The target is an amino acid adenylation domain-containing protein from Actinomycetes, possibly a single domain of it.

Target sequence: MTPVEERIAALWREVLGPDLASGTVIGVEDDFFTLGGTSMQAMALVQRLREEFGVAVGLSALLADATPGGIGAAVTAAGGALRS

Starting antibody Fv, numbered sequentially along each chain: VH: EVQLLESGGGLVQPGGSLRLSCAASGFTFSDVKMSWVRQAPGKGLEWVSSIRSDGGSIYYADSVKGRFTISRDNSKNTLYLQMNSLRAEDTAVYYCARGYPPYSDDELNDIVWGQGTTVTVSS VL: QAVLTQPASLSASPGASASLTCTLRSGIGVRINLIYWYQQKPGSPPQYLLRYVSDILKQQGSGVPSRFSGSKDASANAGILLISGLQSEDEADYYCMIKHNRGKVFGGGTKLTVL

Backbone model:
């Protein structure tokens, strides 16, 4: 995974919270909704993506490909970068 | 206009091989995940394989693992399916399908299917 | 133990509504799955209709009439494709699909007859 994809996977763990087993590794193709993500958590994830990468990657990107790989591609296409 | 055109189908004996191609146009091929889906005569849809936009992640249905290989050439806007050790049960129409681009909210870029190419495995 | 179960056939009258169900296997919750719906007419490839998680997270296919809509019945663990104001052109096979085990799984399909 790229550094952007790794950060997105970490956001997913943070948003999904205790519903994920501790130590679960989120791969580049692991779907947010299949991992137990709800629509409300998807809205929270979108807000975190804006805060973390400075780009407006929205719910439509999650409908398209709700994986770290898919969202990573959307962030990169929008000109997003890791923030410190 | 988004178009997907499958080719390479035909009649083949059991144990034989075929290579399917799917030519893509009207969108940025390197941005999207691609899939193969098949339909046996008179039967429902069965997902076969998917490949990530950069070729990095590849998944297969259990029924084809070890026999089929999906690949893509982003410089030629083409998706491939190499089918080896073909069986009668592989007889189907094979469709390629494009996923929705993750950064587009243009509704004209919906999930799109090709017209299909027919594979017949028979003695 | 199919992952997705659809009734093989359904009949409804012109102008009526049809509810096509897609029941997920026990242990796979409908609330947390993005459900895709496809229409296929004889001799043609499948056509994308819509995808649905919830009323705030859904997408209608381009050119798909608004009389097609998605919903879920949590008590039945099922996705639902609702077709209102049925027309003869709605007679087709309908498939649901979800992502499952990093692959995709289709339901067996429902043949809708408009009589």
């Amino acid at each position: 995974m790229t550094p952007v994809e790794e950060r997105i996977a970490a956001l997913w763990r943070e948003v999904l919270g205790p519903d994920l087993a501790s130590g679960t590794v989120i791969g580049v193709e692991d779907d947010f909704f299949t991992l137990g993500g709800t629509s409300m958590q998807a809205m929270a994830l979108v807000q975190r993506l804006r805060e973390e990468f400075g780009v407006a990657v929205g719910l439509s990107a999650l409908l398209a490909d709700a994986t770290p790989g898919g969202i990573g591609a959307a962030v990169t296409a929008a000109g997003g970068a890791l923030r410190s | 206009e988004v178009q997907l055109l499958e080719s390479g189908g035909g009649l083949v004996q059991p144990g034989g091989s075929l290579r399917l191609s799917c030519a893509a146009s009207g969108f940025t091929f390197s941005d999207v995940k691609m899939s193969w889906v098949r339909q046996a005569p008179g039967k429902g849809l069965e997902w076969v394989s998917s490949i990530r936009s950069d070729g990095g992640s590849i998944y297969y249905a259990d029924s084809v693992k070890g026999r089929f290989t999906i690949s893509r050439d982003n410089s030629k806007n083409t998706l491939y399916l190499q089918m080896n050790s073909l069986r009668a049960e592989d007889t189907a129409v094979y469709y390629c399908a494009r996923g929705y681009p993750p950064y587009s909210d243009d509704e004209l870029n919906d999930i799109v299917w090709g017209q299909g190419t027919t594979v017949t495995v028979s003695s | 133990q199919a992952v997705l179960t659809q009734p093989a056939s359904l009949s409804a009258s012109p102008g009526a509504s049809a509810s096509l169900t897609c029941t997920l296997r026990s242990g796979i919750g409908v609330r947390i799955n993005l459900i895709y719906w496809y229409q296929q007419k004889p001799g043609s490839p499948p056509q994308y209709l819509l995808r649905y998680v919830s009323d705030i997270l859904k997408q209608q296919g381009s050119g798909v009439p608004s009389r097609f809509s998605g919903s879920k019945d949590a008590s039945a663990n099922a996705g639902i494709l609702l077709i209102s104001g049925l027309q003869s052109e709605d007679e087709a096979d309908y498939y649901c699909m979800i992502k499952h085990n990093r692959g995709k799984v289709f339901g067996g399909g429902t043949k809708l007859t408009v009589l």

All structures and binding outcomes here come from computation, not experiment.

## Mutant 1: heavy 33

The mutation is K to R at heavy position 33, where the lysine forms salt bridges with target E29 and D65. The mutant scores below the starting design, which remains the incumbent. The arginine cannot be placed reliably in the model, so the cause is uncertain, but positive charge alone seems insufficient here.

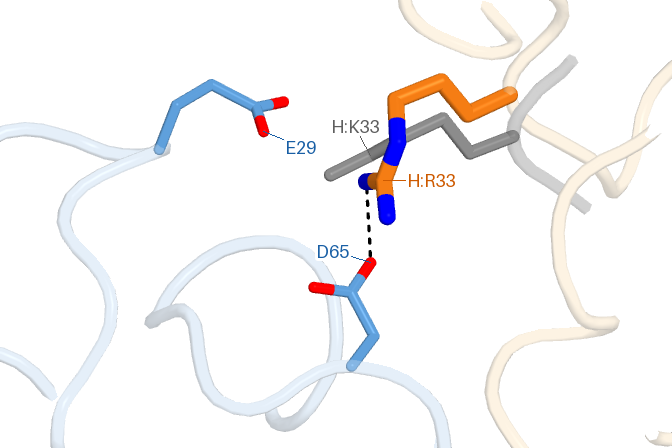
K to R at heavy position 33 near target E29 and D65, with the old side chain gray, the new one orange and target residues blue. In every panel, a dashed line is a polar contact in that particular model; the text goes by what most predictions agree on, which may be fewer bonds.

## Mutant 2: light 36

Y to F at light position 36 removes the hydroxyl from a residue that grazes target L63. Predicted affinity is essentially unchanged, and the tyrosine stays. The phenylalanine has no stable target contact, suggesting that the original one contributes little.

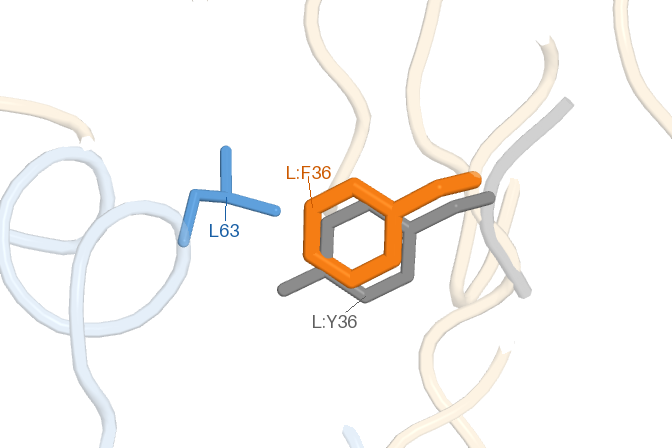
Y to F at light position 36, beside target L63.

## Mutant 3: heavy 53

S to W at heavy position 53 replaces a CDR-H2 serine that makes no consistent contact with the target. Predicted affinity increases, and the mutant becomes the incumbent. The tryptophan lies against target G69, G70 and A73. These small helical residues probably leave an open surface that a broad ring can cover.

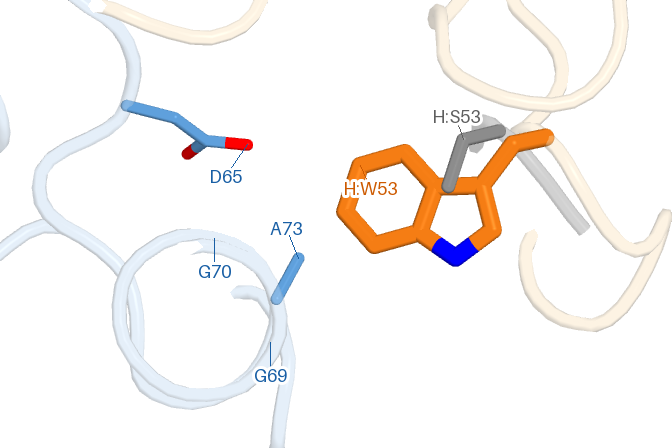
S to W at heavy position 53, with target D65, G69, G70 and A73.

## Mutant 4: light 32

In CDR-L1, I to S at light position 32 alters a residue resting against target G36. This mutant scores far above the incumbent and replaces it. The serine keeps that contact and adds a hydrogen bond to the backbone of target F33. A small hydroxyl side chain likely satisfies a backbone polar group that isoleucine cannot.

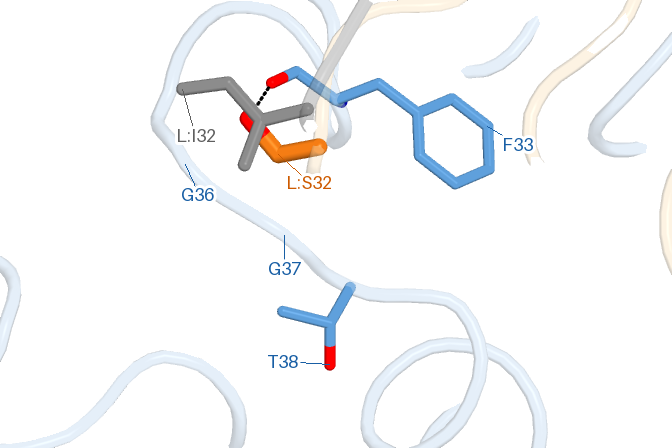
I to S at light position 32, with target F33, G36, G37 and T38.

## Mutant 5: heavy 101

P to V at heavy position 101 changes a CDR-H3 proline that only brushes target A64. The two designs score about level, so the proline is retained. The valine's contact is equally faint, consistent with a peripheral position.

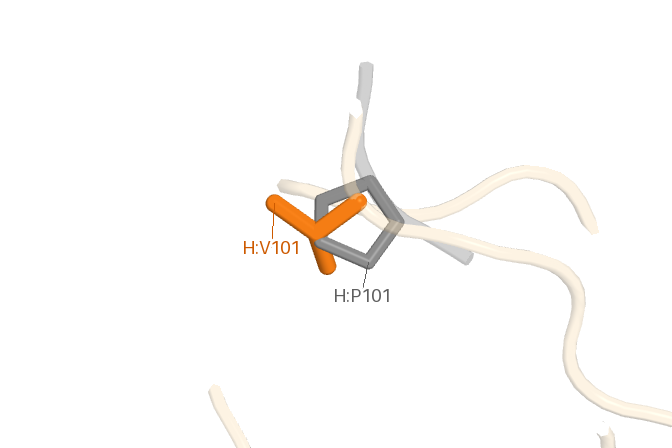
P to V at heavy position 101, with no target residue near enough to show.

## Mutant 6: heavy 104

The mutation S to P at heavy position 104 replaces a serine hydrogen-bonded to target S60. Predicted affinity hardly moves, and the incumbent stands. The proline sits against target S60 without the bond, so either packing compensates or the bond is worth little.

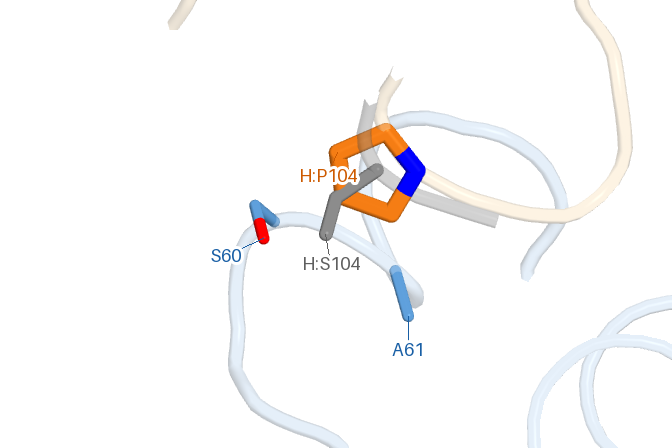
S to P at heavy position 104, near target S60 and A61.

## Mutant 7: light 58

K to F at light position 58 affects a CDR-L2 lysine in marginal contact with target L63. The prediction is a near tie, and the lysine stays. The phenylalanine also just skims that leucine, probably burying too little surface to matter.

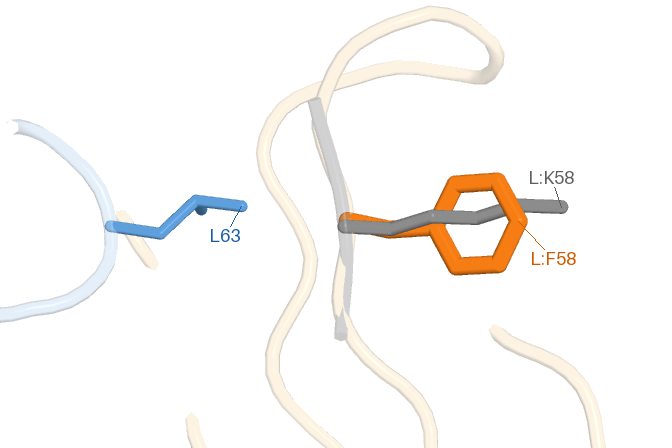
K to F at light position 58, beside target L63.

## Mutant 8: heavy 100

Y to P at heavy position 100 replaces a CDR-H3 tyrosine packed against target A64. The mutant comes out ahead in the prediction and is carried forward. The proline still meets target A64, and heavy W53 regains a contact with target G70 that varies between models. Removing the bulky ring may let the neighboring loops settle more comfortably.

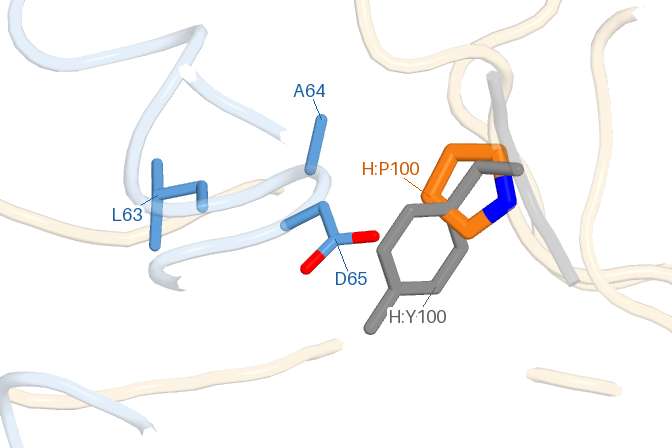
Y to P at heavy position 100, with target L63, A64 and D65.

## Mutant 9: light 53

V to W at light position 53 enlarges a CDR-L2 residue that contacts target F33. Predicted affinity decreases, and the valine is kept. The tryptophan still touches target F33 and hydrogen-bonds to target S39, while light L34 picks up target L63. However, light S32 loses both its bond to the target F33 backbone and its contact with target G36. The larger ring probably displaces interactions worth more than those it adds.

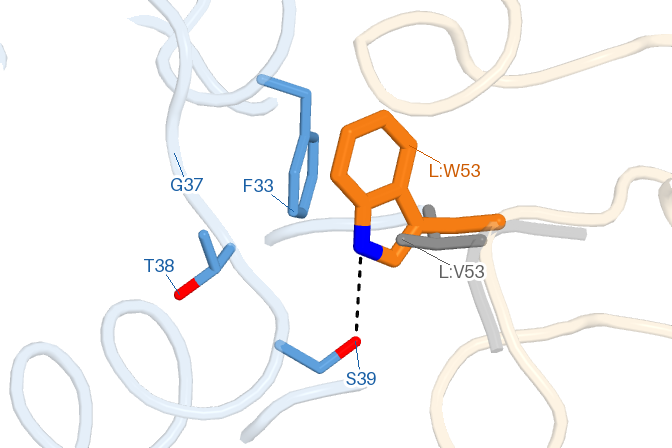
V to W at light position 53, with target F33, G37, T38 and S39.

## Mutant 10: heavy 104

S to P at heavy position 104 recurs, now alongside heavy P100, again replacing the serine bonded to target S60. The mutant scores on a par with the incumbent and is not adopted. Here the proline only grazes target S60 and A61, which suggests that the hydrogen bond is dispensable.

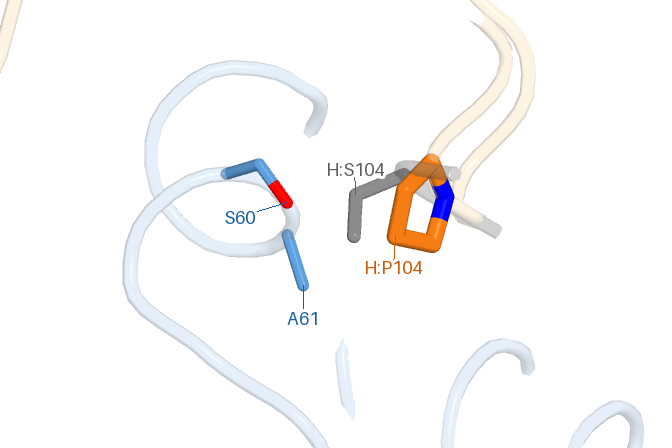
S to P at heavy position 104, with target S60 and A61.

## Mutant 11: heavy 102

P to N at heavy position 102 changes a CDR-H3 proline lying against target G70 and A73. Predicted affinity is similar, and the proline remains. The asparagine retains only the contact with target A73, so the site apparently tolerates a modest, neutral polar side chain.

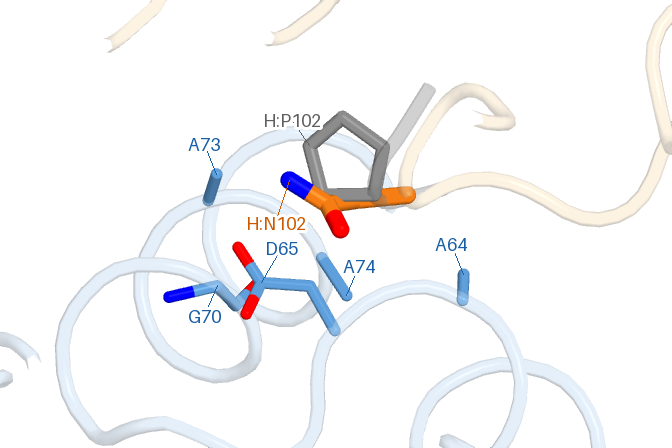
P to N at heavy position 102, near target D65, G70 and A73.

## Mutant 12: light 31

R to G at light position 31 removes a CDR-L1 side chain with no persistent target contact. There is no appreciable change in predicted affinity, and the incumbent is kept. The glycine likewise engages nothing, implying that this charge plays little part at the interface.

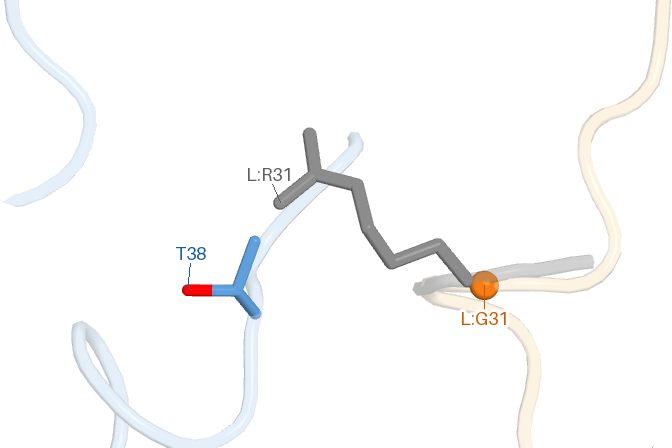
R to G at light position 31, near target T38.

## Mutant 13: heavy 33

K to P at heavy position 33 replaces the CDR-H1 lysine that pairs with target E29 and D65. Predicted affinity is much lower, and the lysine stays. The proline makes no lasting target contact, although heavy S57 gains a hydrogen bond to target E29 and light L34 meets target L63. These additions probably cannot offset the lost salt bridges, and proline may also strain the backbone.

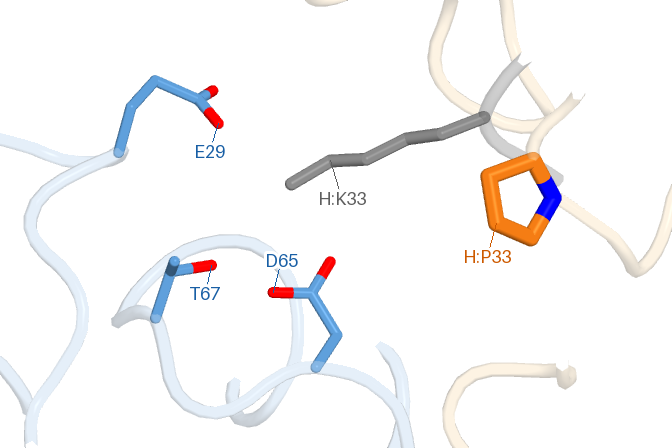
K to P at heavy position 33, with target E29, D65 and T67.

## Mutant 14: light 32

S to I at light position 32 restores the starting residue where serine touches target G36 and bonds to the target F33 backbone. The mutant comes out behind in the prediction and is dropped. Isoleucine keeps the packing but lacks the hydrogen bond, supporting that bond as the source of serine's advantage.

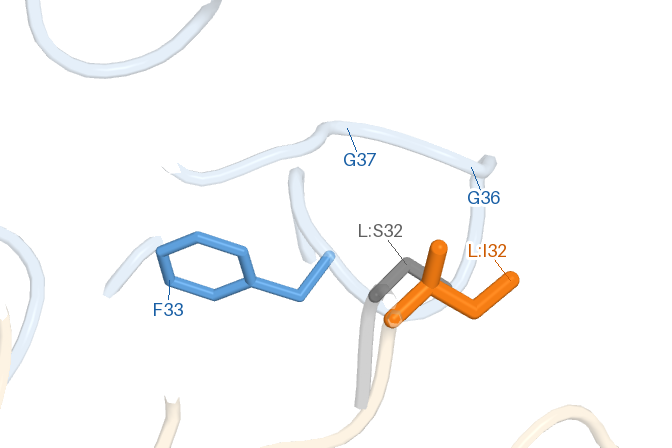
S to I at light position 32, with target F33, G36 and G37.

## Mutant 15: light 54

S to N at light position 54 lengthens a CDR-L2 side chain hydrogen-bonded to target S39. The mutant scores below the incumbent, so the serine is retained. The asparagine also bonds to target S39, but light I56 loses its packing against target S39 and M43. The extra length may hold the loop away from this helix.

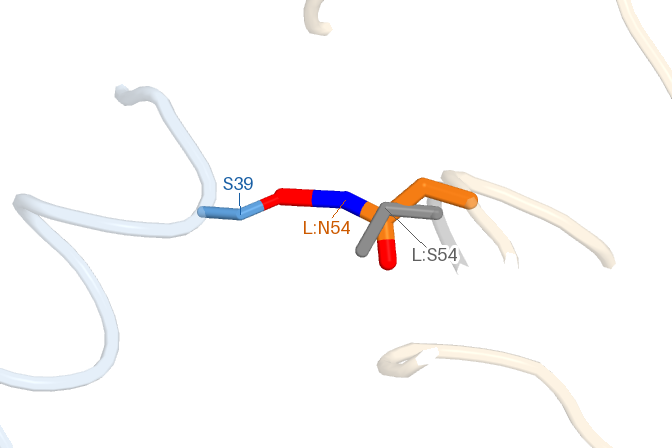
S to N at light position 54, beside target S39.

## Mutant 16: heavy 52

R to K at heavy position 52 exchanges a CDR-H2 arginine that forms salt bridges with target E5 and E29. Predicted affinity holds steady, and the arginine stays. The lysine makes the same pairings, so charge seems to matter more than shape here, unlike at heavy position 33.

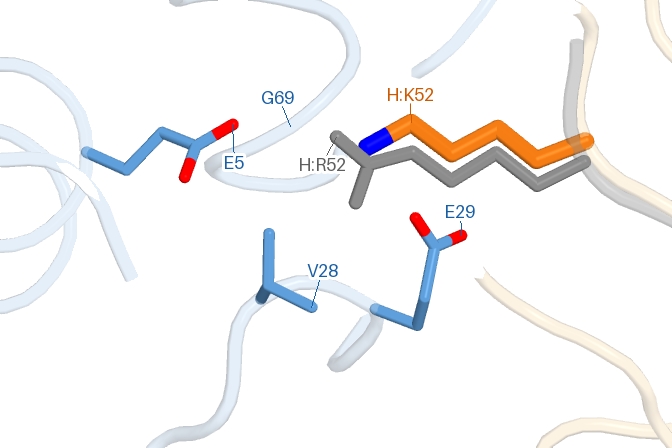
R to K at heavy position 52, with target E5, V28, E29 and G69.

## Mutant 17: heavy 100

P to A at heavy position 100 replaces the proline resting on target A64. The designs score about equally, and the proline is kept. Alanine makes the same contact, so the earlier gain probably reflects removal of tyrosine's bulk more than proline's rigidity.

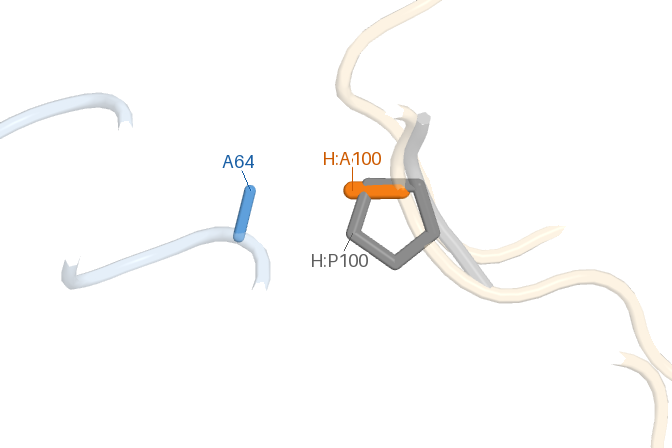
P to A at heavy position 100, beside target A64.

## Mutant 18: heavy 102

P to E at heavy position 102 puts an acid in place of the proline contacting target G70 and A73. Predicted affinity decreases sharply, and the incumbent stands. The glutamate leaves those residues and lies against target D65, which also gains a salt bridge with light K99. Since neutral asparagine is tolerated, repulsion between the two carboxylates is the likely cause.

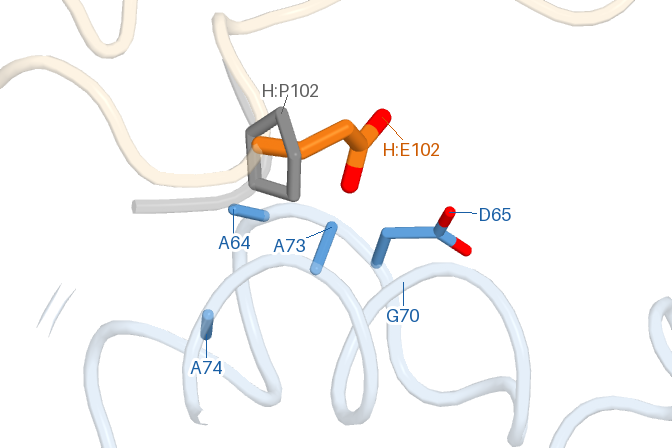
P to E at heavy position 102, near target D65, G70 and A73.

## Final design and target preferences

The best design is mutant 8, which scores far above the start. It carries S to W at heavy position 53, Y to P at heavy position 100 and I to S at light position 32.

Final sequence: VH: EVQLLESGGGLVQPGGSLRLSCAASGFTFSDVKMSWVRQAPGKGLEWVSSIRWDGGSIYYADSVKGRFTISRDNSKNTLYLQMNSLRAEDTAVYYCARGPPPYSDDELNDIVWGQGTTVTVSS VL: QAVLTQPASLSASPGASASLTCTLRSGIGVRSNLIYWYQQKPGSPPQYLLRYVSDILKQQGSGVPSRFSGSKDASANAGILLISGLQSEDEADYYCMIKHNRGKVFGGGTKLTVL

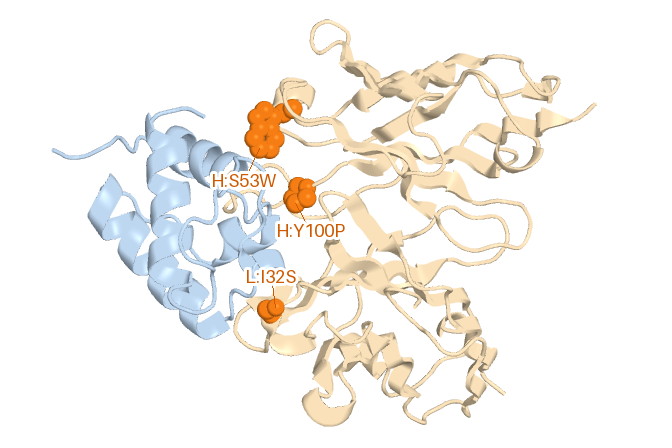
The final complex, with the target pale blue, the binder pale orange and side chains that differ from the start as orange spheres.

The predictions favor positive charges facing the target's acidic residues. Heavy position 33 prefers lysine over arginine or proline for target E29 and D65, whereas heavy 52 accepts arginine or lysine for target E5 and E29. Light K99 and R102 pair with target D31 and D30, respectively, though neither is varied.

Elsewhere, they favor side chains sized to the local surface: a broad aromatic at heavy 53 over target G69 and G70, a compact residue at heavy 100 against target A64, and valine at light 53 against target F33. Serines at light 32 and 54 supply hydrogen bonds to the target F33 backbone and target S39. Light R51, I56 and L57, also untested, together cover hydrophobic target residues F33, M43, L59 and L63.

For higher predicted affinity, avoid an acid at heavy 102 beside target D65, loss of heavy K33, and extra bulk at heavy 100 or at light 32, 53 and 54.